Substitutions in a minibinder for Cas2

The target is the bacterial CRISPR-associated endoribonuclease Cas2.

Target sequence: MYVIVAYDVGVERVARVLKICRKYLTWVQNSLLEGELTPAQLRRLQQELERAIDLESDTVQFYILPQASVAKRFTLGIVKNEPSQLI

Starting design, a 63-residue minibinder: NRRRRRRRLNYPVARRILEILSRMNPGVDEETFRRGAREIRRFFSKGGDDVEEFRRILARYFS

Modelled complex:
């Protein structure tokens, strides 16, 4: 699957978040990385990021482009201007 | 403000998604691709938060 990661994280955490992302993905520009991942690699990346970000104030968006018929987006963290409900 | 930071990221993300979709879907005719690209850019200009809308755009224009 082809994954694009866009993050919006506090300046005190950004270096760690970038370091984690670069283990799996290629840097494109500030706060934007991409690459082909297996499902297992995506899960590991998500788990590492969950431990590194502040879920109250940070956001990491994953755009998954498998074959063209199905796409997913999911967010880690909460957007302060909109309520977030997690299951 | 998080809304401001999201807007800064949304344009580069939209452009990159479209570049990737162009490579993944070489058989999509130019007019269909252009319409889908407009919908992708519009989706991100509205915040880019509606998962079902994103899925519908991809299914309709890039399937």
């Amino acid at each position: 699957m082809y994954v694009i990661v866009a993050y919006d994280v506090g300046v005190e955490r950004v270096a760690r978040v970038l370091k984690i992302c670069r283990k799996y993905l290629t840097w494109v520009q500030n706060s934007l990385l991409e690459g082909e991942l297996t499902p297992a690699q995506l899960r590991r990346l998500q788990q590492e990021l969950e431990r590194a970000i502040d879920l109250e104030s940070d956001t990491v968006q994953f755009y998954i482009l498998p074959q063209a018929s199905v796409a997913k987006r999911f967010t880690l963290g909460i957007v302060k201007n909109e309520p977030s409900q997690l299951i | 403000n998080r809304r401001r930071r999201r807007r800064r990221l949304n344009y580069p993300v939209a452009r990159r998604i479209l570049e990737i979709l162009s490579r993944m879907n070489p058989g999509v005719d130019e007019e269909t691709f252009r319409r889908g690209a407009r919908e992708i850019r519009r989706f991100f200009s509205k915040g880019g938060d509606d998962v079902e809308e994103f899925r519908r755009i991809l299914a309709r224009y890039f399937s």

All structures and rankings here are computed predictions, and none has been checked by experiment.

Problem 1. The starting design is the first baseline. How does a candidate with L9Y and I20L, both in the binder's first helix, compare?

Solution. It ranks worse. In the baseline, Leu9 rests against the target's Asp8, and Ile20 against its Tyr2, Ile4 and Leu65. The candidate has no reliable pose, so its contacts cannot be read, and neither substitution can be blamed alone.

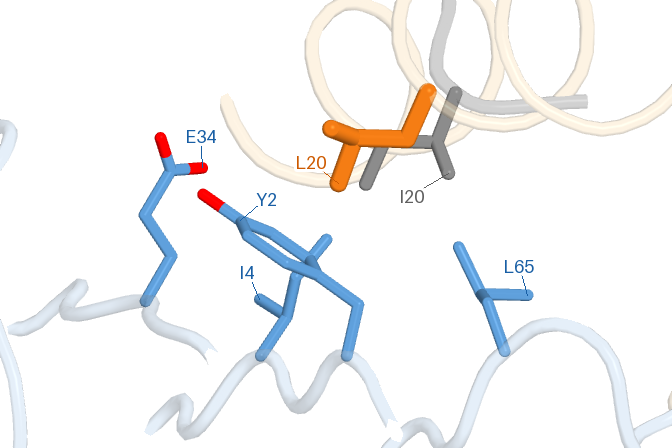
I20L near the target's Tyr2, Ile4, Glu34 and Leu65, with the old side chain gray, the new one orange and target residues blue. The close-ups each come from a single predicted structure, whose polar contacts are dashed; the text follows the consensus of the predictions, so the two can differ.

Problem 2. What comes of R5E in the first helix together with G48K in a loop?

Solution. The ranking is about the same, and the baseline stays. Arg5 forms a salt bridge with the target's Asp8, which glutamate cannot do, and the backbone of Gly48 hydrogen-bonds to the target's Arg73. The candidate's placement is uncertain, so the tie says little about either contact.

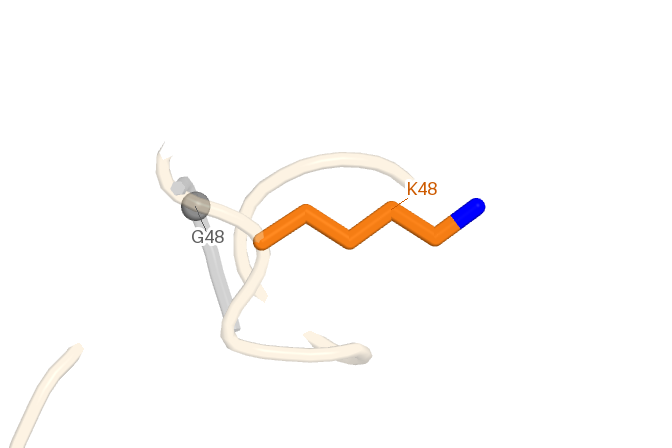
G48K, with the candidate laid onto the earlier design's pose and no target residue close enough to draw.

Problem 3. How does V51Q, in the third helix, fare?

Solution. This candidate ranks far better and becomes the baseline. Valine only grazes the target's Arg73. Glutamine is longer and ends in an amide, and it hydrogen-bonds to the target's Gln61 and the backbone of its Phe62. These bonds to a target strand probably help fix the binder in place.

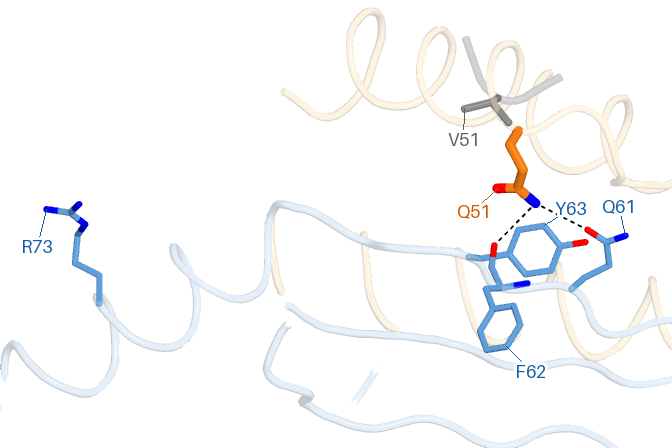
V51Q with the target's Gln61, Phe62, Tyr63 and Arg73.

Problem 4. With Gln51 in place, what does P12A do in the first helix?

Solution. It ranks far better and is carried forward. Proline lies against the target's Gln29, whereas alanine only brushes Gln29 and Leu32. Meanwhile the binder's Leu9 moves from the target's Asp8 to Ala6, a more suitable nonpolar partner, and its Arg2 gains a salt bridge with Asp8. Proline lacks the backbone NH that a helix uses for hydrogen bonding, so alanine may let this helix sit more naturally.

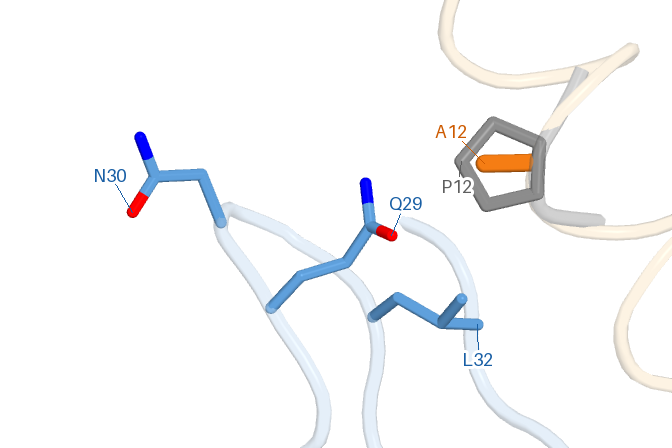
P12A with the target's Gln29, Asn30 and Leu32.

Problem 5. Where does a candidate with I20L in the first helix and R55N in the third stand?

Solution. It ranks about level, and neither substitution is kept. Leu20 retains isoleucine's contacts with the target's Tyr2, Ile4 and Leu65 and adds Glu34, while position 55 has no lasting contact either way. The target's Leu65 trades the binder's Ile17 for its Met24. One hydrophobic side chain seems to stand in for another at position 20.

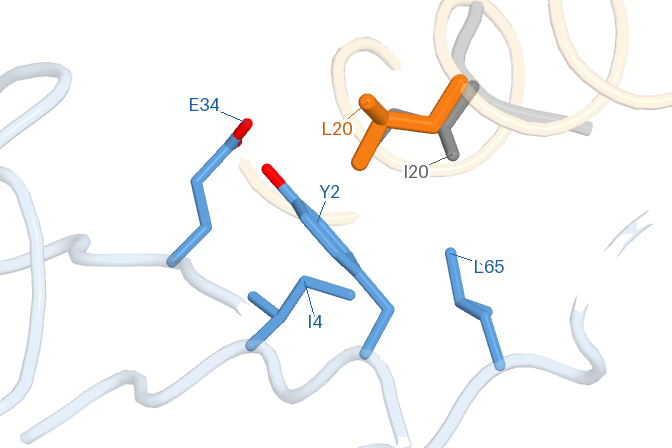
I20L with the target's Tyr2, Ile4, Glu34 and Leu65.

Problem 6. What is the effect of L21F in the first helix with F54W in the third?

Solution. The pair ranks worse. Phe21 loses leucine's light touch on the target's Leu65, while Trp54 meets the target's Tyr63 and Leu65 just as phenylalanine does. The binder's Ile17 loses both those partners, and its Arg16 packs against the target's Val28 instead of Glu34. The larger rings may disturb the fit, though their effects cannot be separated.

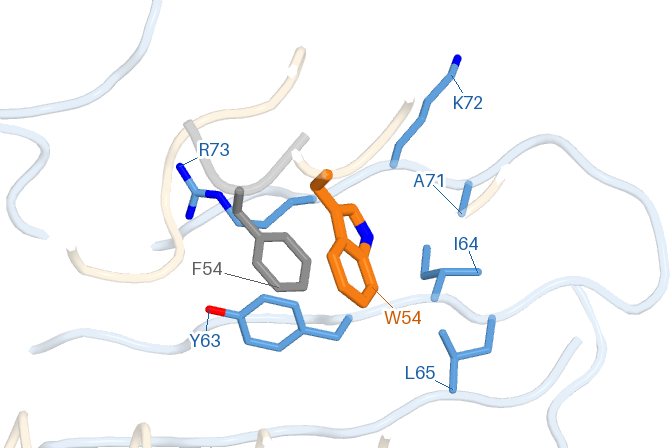
F54W with the target's Tyr63, Ile64, Leu65, Ala71, Lys72 and Arg73.

Problem 7. How does F54M alone, in the third helix, compare?

Solution. It ranks worse. The pose shifts, and Met54 lies against the target's Phe74 and Leu76 instead of Tyr63 and Leu65. The binder's Gln51 also loses its bond to the target's Phe62 backbone. Being hydrophobic is apparently not enough here, and the size and shape of the phenyl ring probably matter.

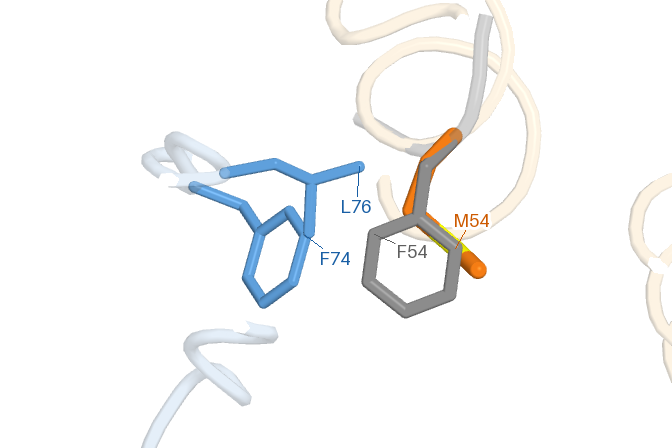
F54M with the target's Phe74 and Leu76, the old binder laid onto the new pose.

Problem 8. What happens with M24W in the first helix?

Solution. The ranking is essentially unchanged, and Met24 stays. Methionine touches the target's Gln67, while the broad tryptophan ring also covers Tyr2, Leu65 and Pro66. However, the binder's Arg2 loses its salt bridge with the target's Asp8. Covering more surface here brings no net advantage.

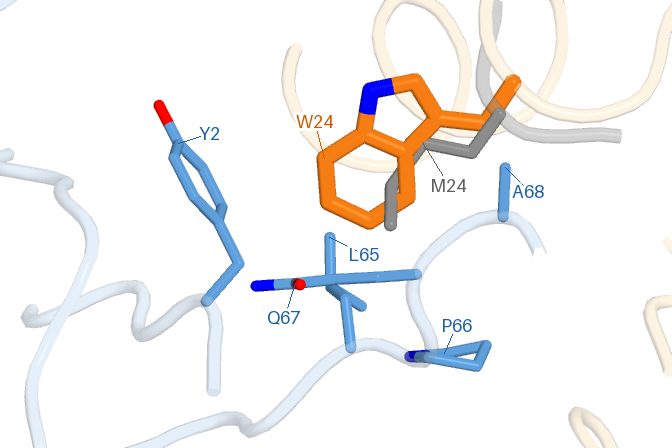
M24W with the target's Tyr2, Leu65, Pro66, Gln67 and Ala68.

Problem 9. How do L9Q in the first helix and F54T in the third fare together?

Solution. They rank far worse. Gln9 keeps leucine's contact with the target's Ala6, loses Ser31 and hydrogen-bonds to the Tyr7 backbone. Thr54 has no stable partner. The pose moves, the binder's Ile17 leaves the target's Ile4 and Tyr63, and its Arg16 stops packing against Glu34. Losing the ring at 54 is a plausible cause, but Gln9 may contribute.

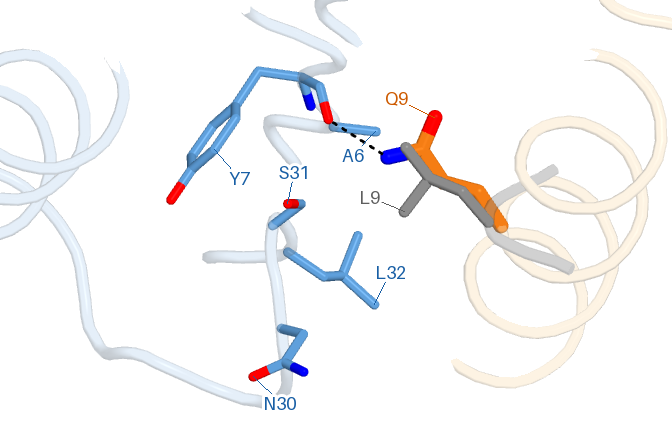
L9Q with the target's Ala6, Tyr7, Asn30, Ser31 and Leu32.

Problem 10. What about R2N in the first helix combined with F54E in the third?

Solution. This candidate ranks far worse, with no dependable pose. Arg2 normally forms a salt bridge with the target's Asp8 and hydrogen-bonds to its Ser57 backbone. Asparagine removes that positive charge, while Glu54 puts a negative one where a ring meets the target's Tyr63 and Leu65. Either could be costly.

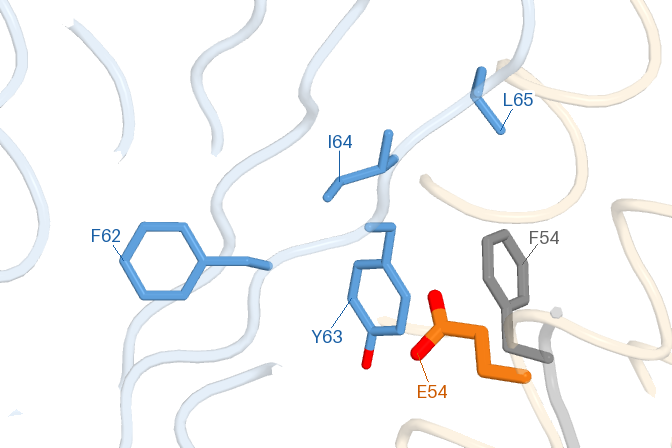
F54E with the target's Phe62, Tyr63, Ile64 and Leu65, the candidate laid onto the earlier design's pose.

Problem 11. Where do M24A in the first helix and F44N in the second leave the design?

Solution. It ranks far worse. Ala24 no longer reaches the target's Gln67. Asn44 still touches the target's Tyr63, but a small polar amide offers less nonpolar surface than phenylalanine. The pose shifts, and the binder's Gly48 loses its backbone hydrogen bond to Tyr63. Both substitutions remove hydrophobic bulk, and their shares of the loss are unknown.

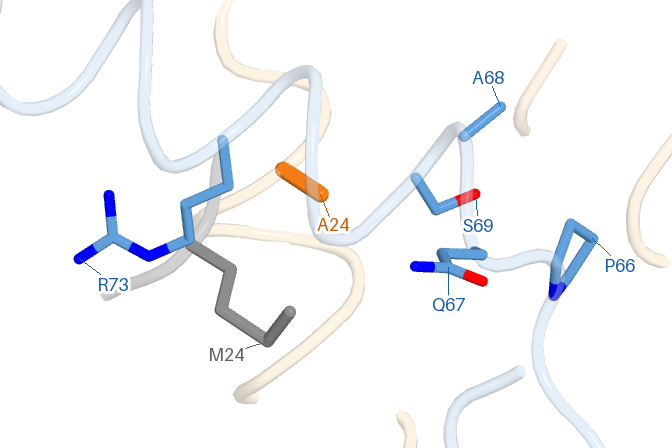
M24A with the target's Pro66, Gln67, Ala68, Ser69 and Arg73.

Problem 12. How does M24W in the first helix do alongside F43L in the second?

Solution. The combination ranks far worse, and its placement is too uncertain to interpret. M24W alone makes little difference on this baseline, which points to F43L or to the pairing. Phe43 only skims the target's Tyr63, so its value may lie in supporting the binder's own fold.

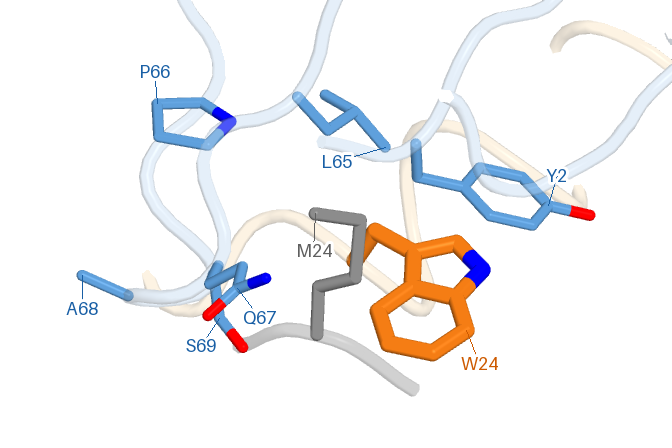
M24W with the target's Tyr2, Leu65, Pro66, Gln67, Ala68 and Ser69.

Problem 13. What does F43W do in the second helix?

Solution. It ranks worse. Tryptophan makes fuller contact, lying against the target's Tyr63 and Arg73, but the binder shifts. Its Arg2 loses the salt bridge to Asp8, its Gly48 the hydrogen bond to Tyr63, and its Gln51 the bond to the Phe62 backbone. The local gain seems to cost polar contacts across the interface.

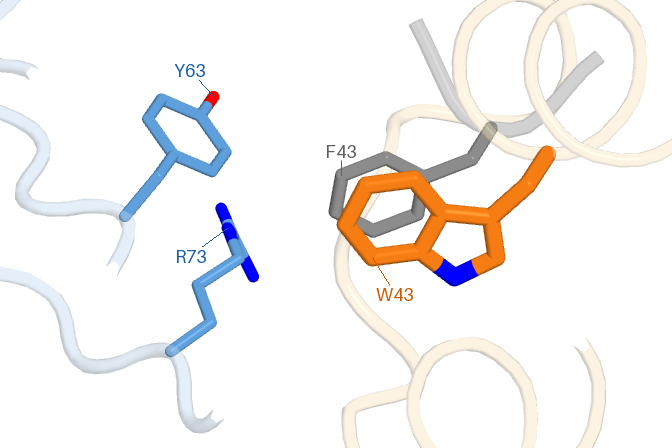
F43W with the target's Tyr63 and Arg73.

Problem 14. How does a candidate with I17A in the first helix and R55N in the third compare?

Solution. It ranks better, and both substitutions enter the baseline. Ile17 presses against the target's Ile4, Tyr63 and Leu65, whereas alanine only grazes Ile4 and Leu65. Position 55 still has no lasting contact. The binder's Leu21 now reaches the target's Pro66, its Arg16 packs against Val28 instead of Glu34, and its Gln51 gives up the Phe62 backbone bond. A smaller residue at 17 may let the helix settle, though this pair alone cannot assign credit.

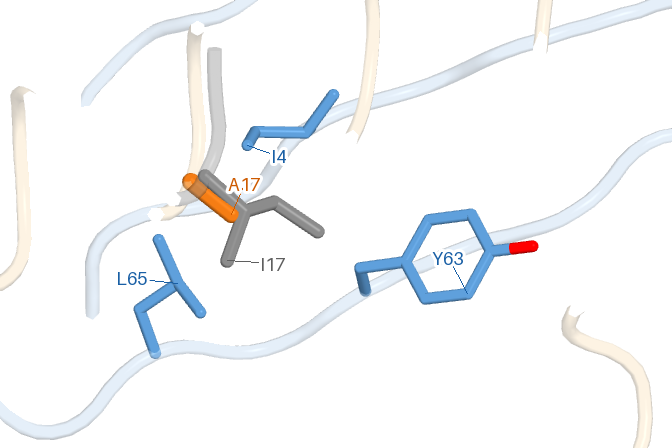
I17A with the target's Ile4, Tyr63 and Leu65.

Problem 15. On the baseline carrying Ala17 and Asn55, how does M24W in the first helix fare?

Solution. Here it ranks worse. Met24 now touches the target's Pro66 and Gln67. Tryptophan keeps both and adds Tyr2, and the binder's Arg6 gains a salt bridge with the target's Asp8. The contacts do not explain the drop, but a substitution that is neutral in one design can evidently cost something in another.

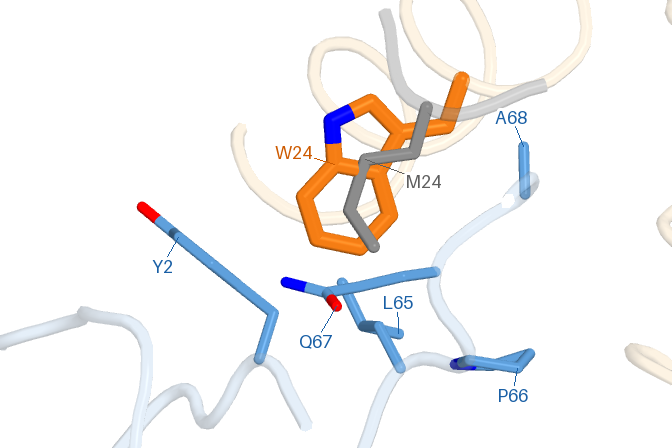
M24W with the target's Tyr2, Leu65, Pro66, Gln67 and Ala68.

Problem 16. What follows from L58I in the third helix?

Solution. The candidate ranks worse. Both side chains meet the target's Pro66, but the binder's Leu21 loses its own contact with that proline. Isoleucine branches closer to the backbone than leucine, which may disturb how the two helices pack around this spot.

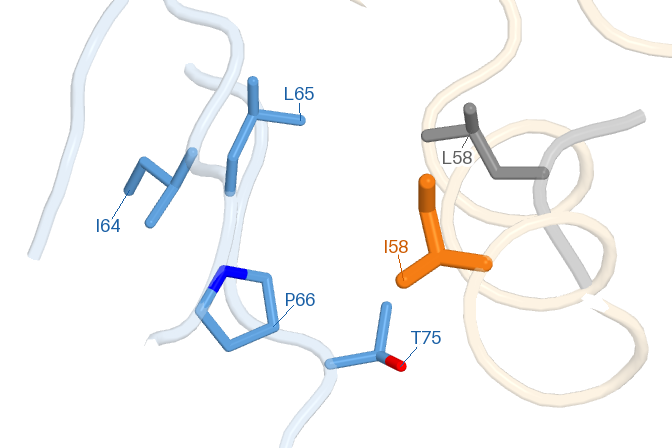
L58I with the target's Ile64, Leu65, Pro66 and Thr75.

Problem 17. How does R16N, in the first helix, compare?

Solution. It ranks far worse. Arginine lays its long side chain against the target's Val28 and forms a salt bridge with Glu34. Asparagine, short and neutral, touches Leu32 instead. The binder's Leu21 also leaves the target's Pro66, although its Met24 gains Leu65. This position appears to need reach and positive charge.

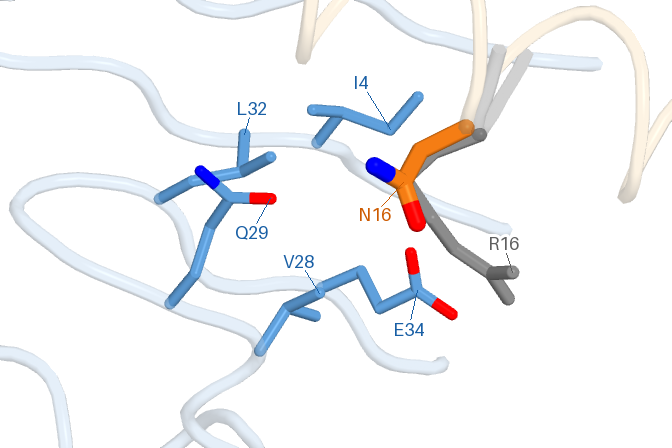
R16N with the target's Ile4, Val28, Gln29, Leu32 and Glu34.

Problem 18. What does A17I do in the first helix, with Asn55 retained?

Solution. It ranks worse. Isoleucine packs against the target's Ile4 and Tyr63, but the binder's Leu21 loses Pro66, and its Arg16 packing returns from Val28 to Glu34. Because only position 17 changes, this shows that alanine is favored in this design, perhaps because the extra bulk hinders its neighbors' fit.

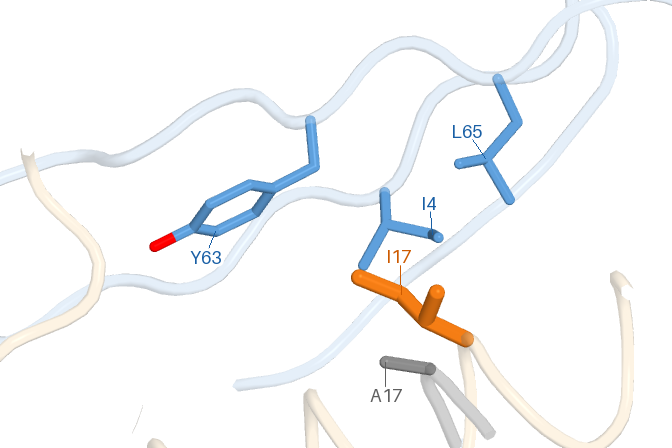
A17I with the target's Ile4, Tyr63 and Leu65.

Problem 19. Where does I20M, in the first helix, stand?

Solution. It ranks about even, so Ile20 stays. Methionine keeps the target's Tyr2 and Leu65 but loses Ile4. The binder's Met24 gains Leu65, while its Arg5 loses the salt bridge with the target's Asp8. Position 20 again seems tolerant of a similarly sized hydrophobic residue.

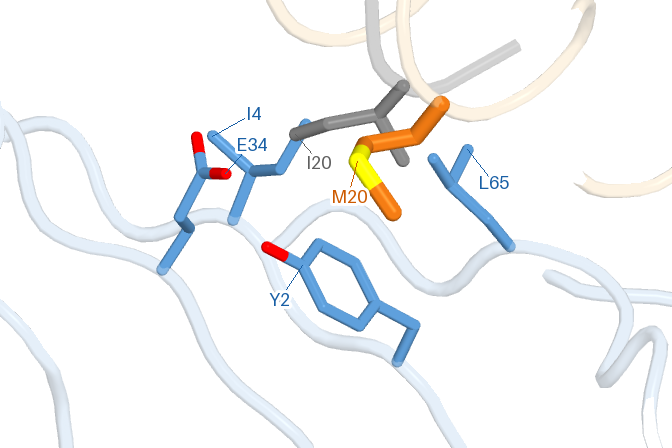
I20M with the target's Tyr2, Ile4, Glu34 and Leu65.

The best design overall is the candidate from Problem 14, carrying P12A, I17A, V51Q and R55N. It ranks far better than the starting design, and its interface is predicted with confidence.

Final sequence: NRRRRRRRLNYAVARRALEILSRMNPGVDEETFRRGAREIRRFFSKGGDDQEEFNRILARYFS

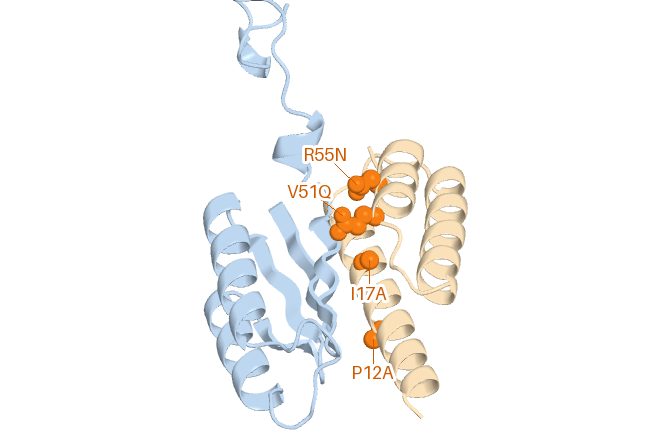
The whole final complex, with the target pale blue, the binder pale orange and side chains that differ from the start as orange spheres.

The predictions favor a binder that covers the target's Tyr2, Ile4, Tyr63, Leu65 and Pro66 with well-fitted hydrophobic side chains. Binder Phe54 meets Tyr63 and Leu65, and every candidate replacing it ranks lower. Val13, Phe44 and the Gly48 backbone also engage Tyr63. Position 20 accepts isoleucine, leucine or methionine, while Leu21, Met24 and Leu58 gather around Pro66, and Leu9 rests on the target's Ala6 and Ser31.

Among polar residues, the predictions favor a long, positive side chain at binder position 16, facing the target's Glu34. Arg5 pairs with the target's Asp8, though the evidence that it is needed is weak. Glutamine is strongly preferred to valine at 51, even though its hydrogen bonds do not persist in the final model. Asn55 has no demonstrated benefit of its own.

Alanine is favored at binder positions 12 and 17. The choices to avoid are proline at 12, isoleucine at 17 or 58, a short neutral residue at 16, replacement of Phe43 or Phe54, and tryptophan at 24, which touches more of the target without improving the predicted ranking.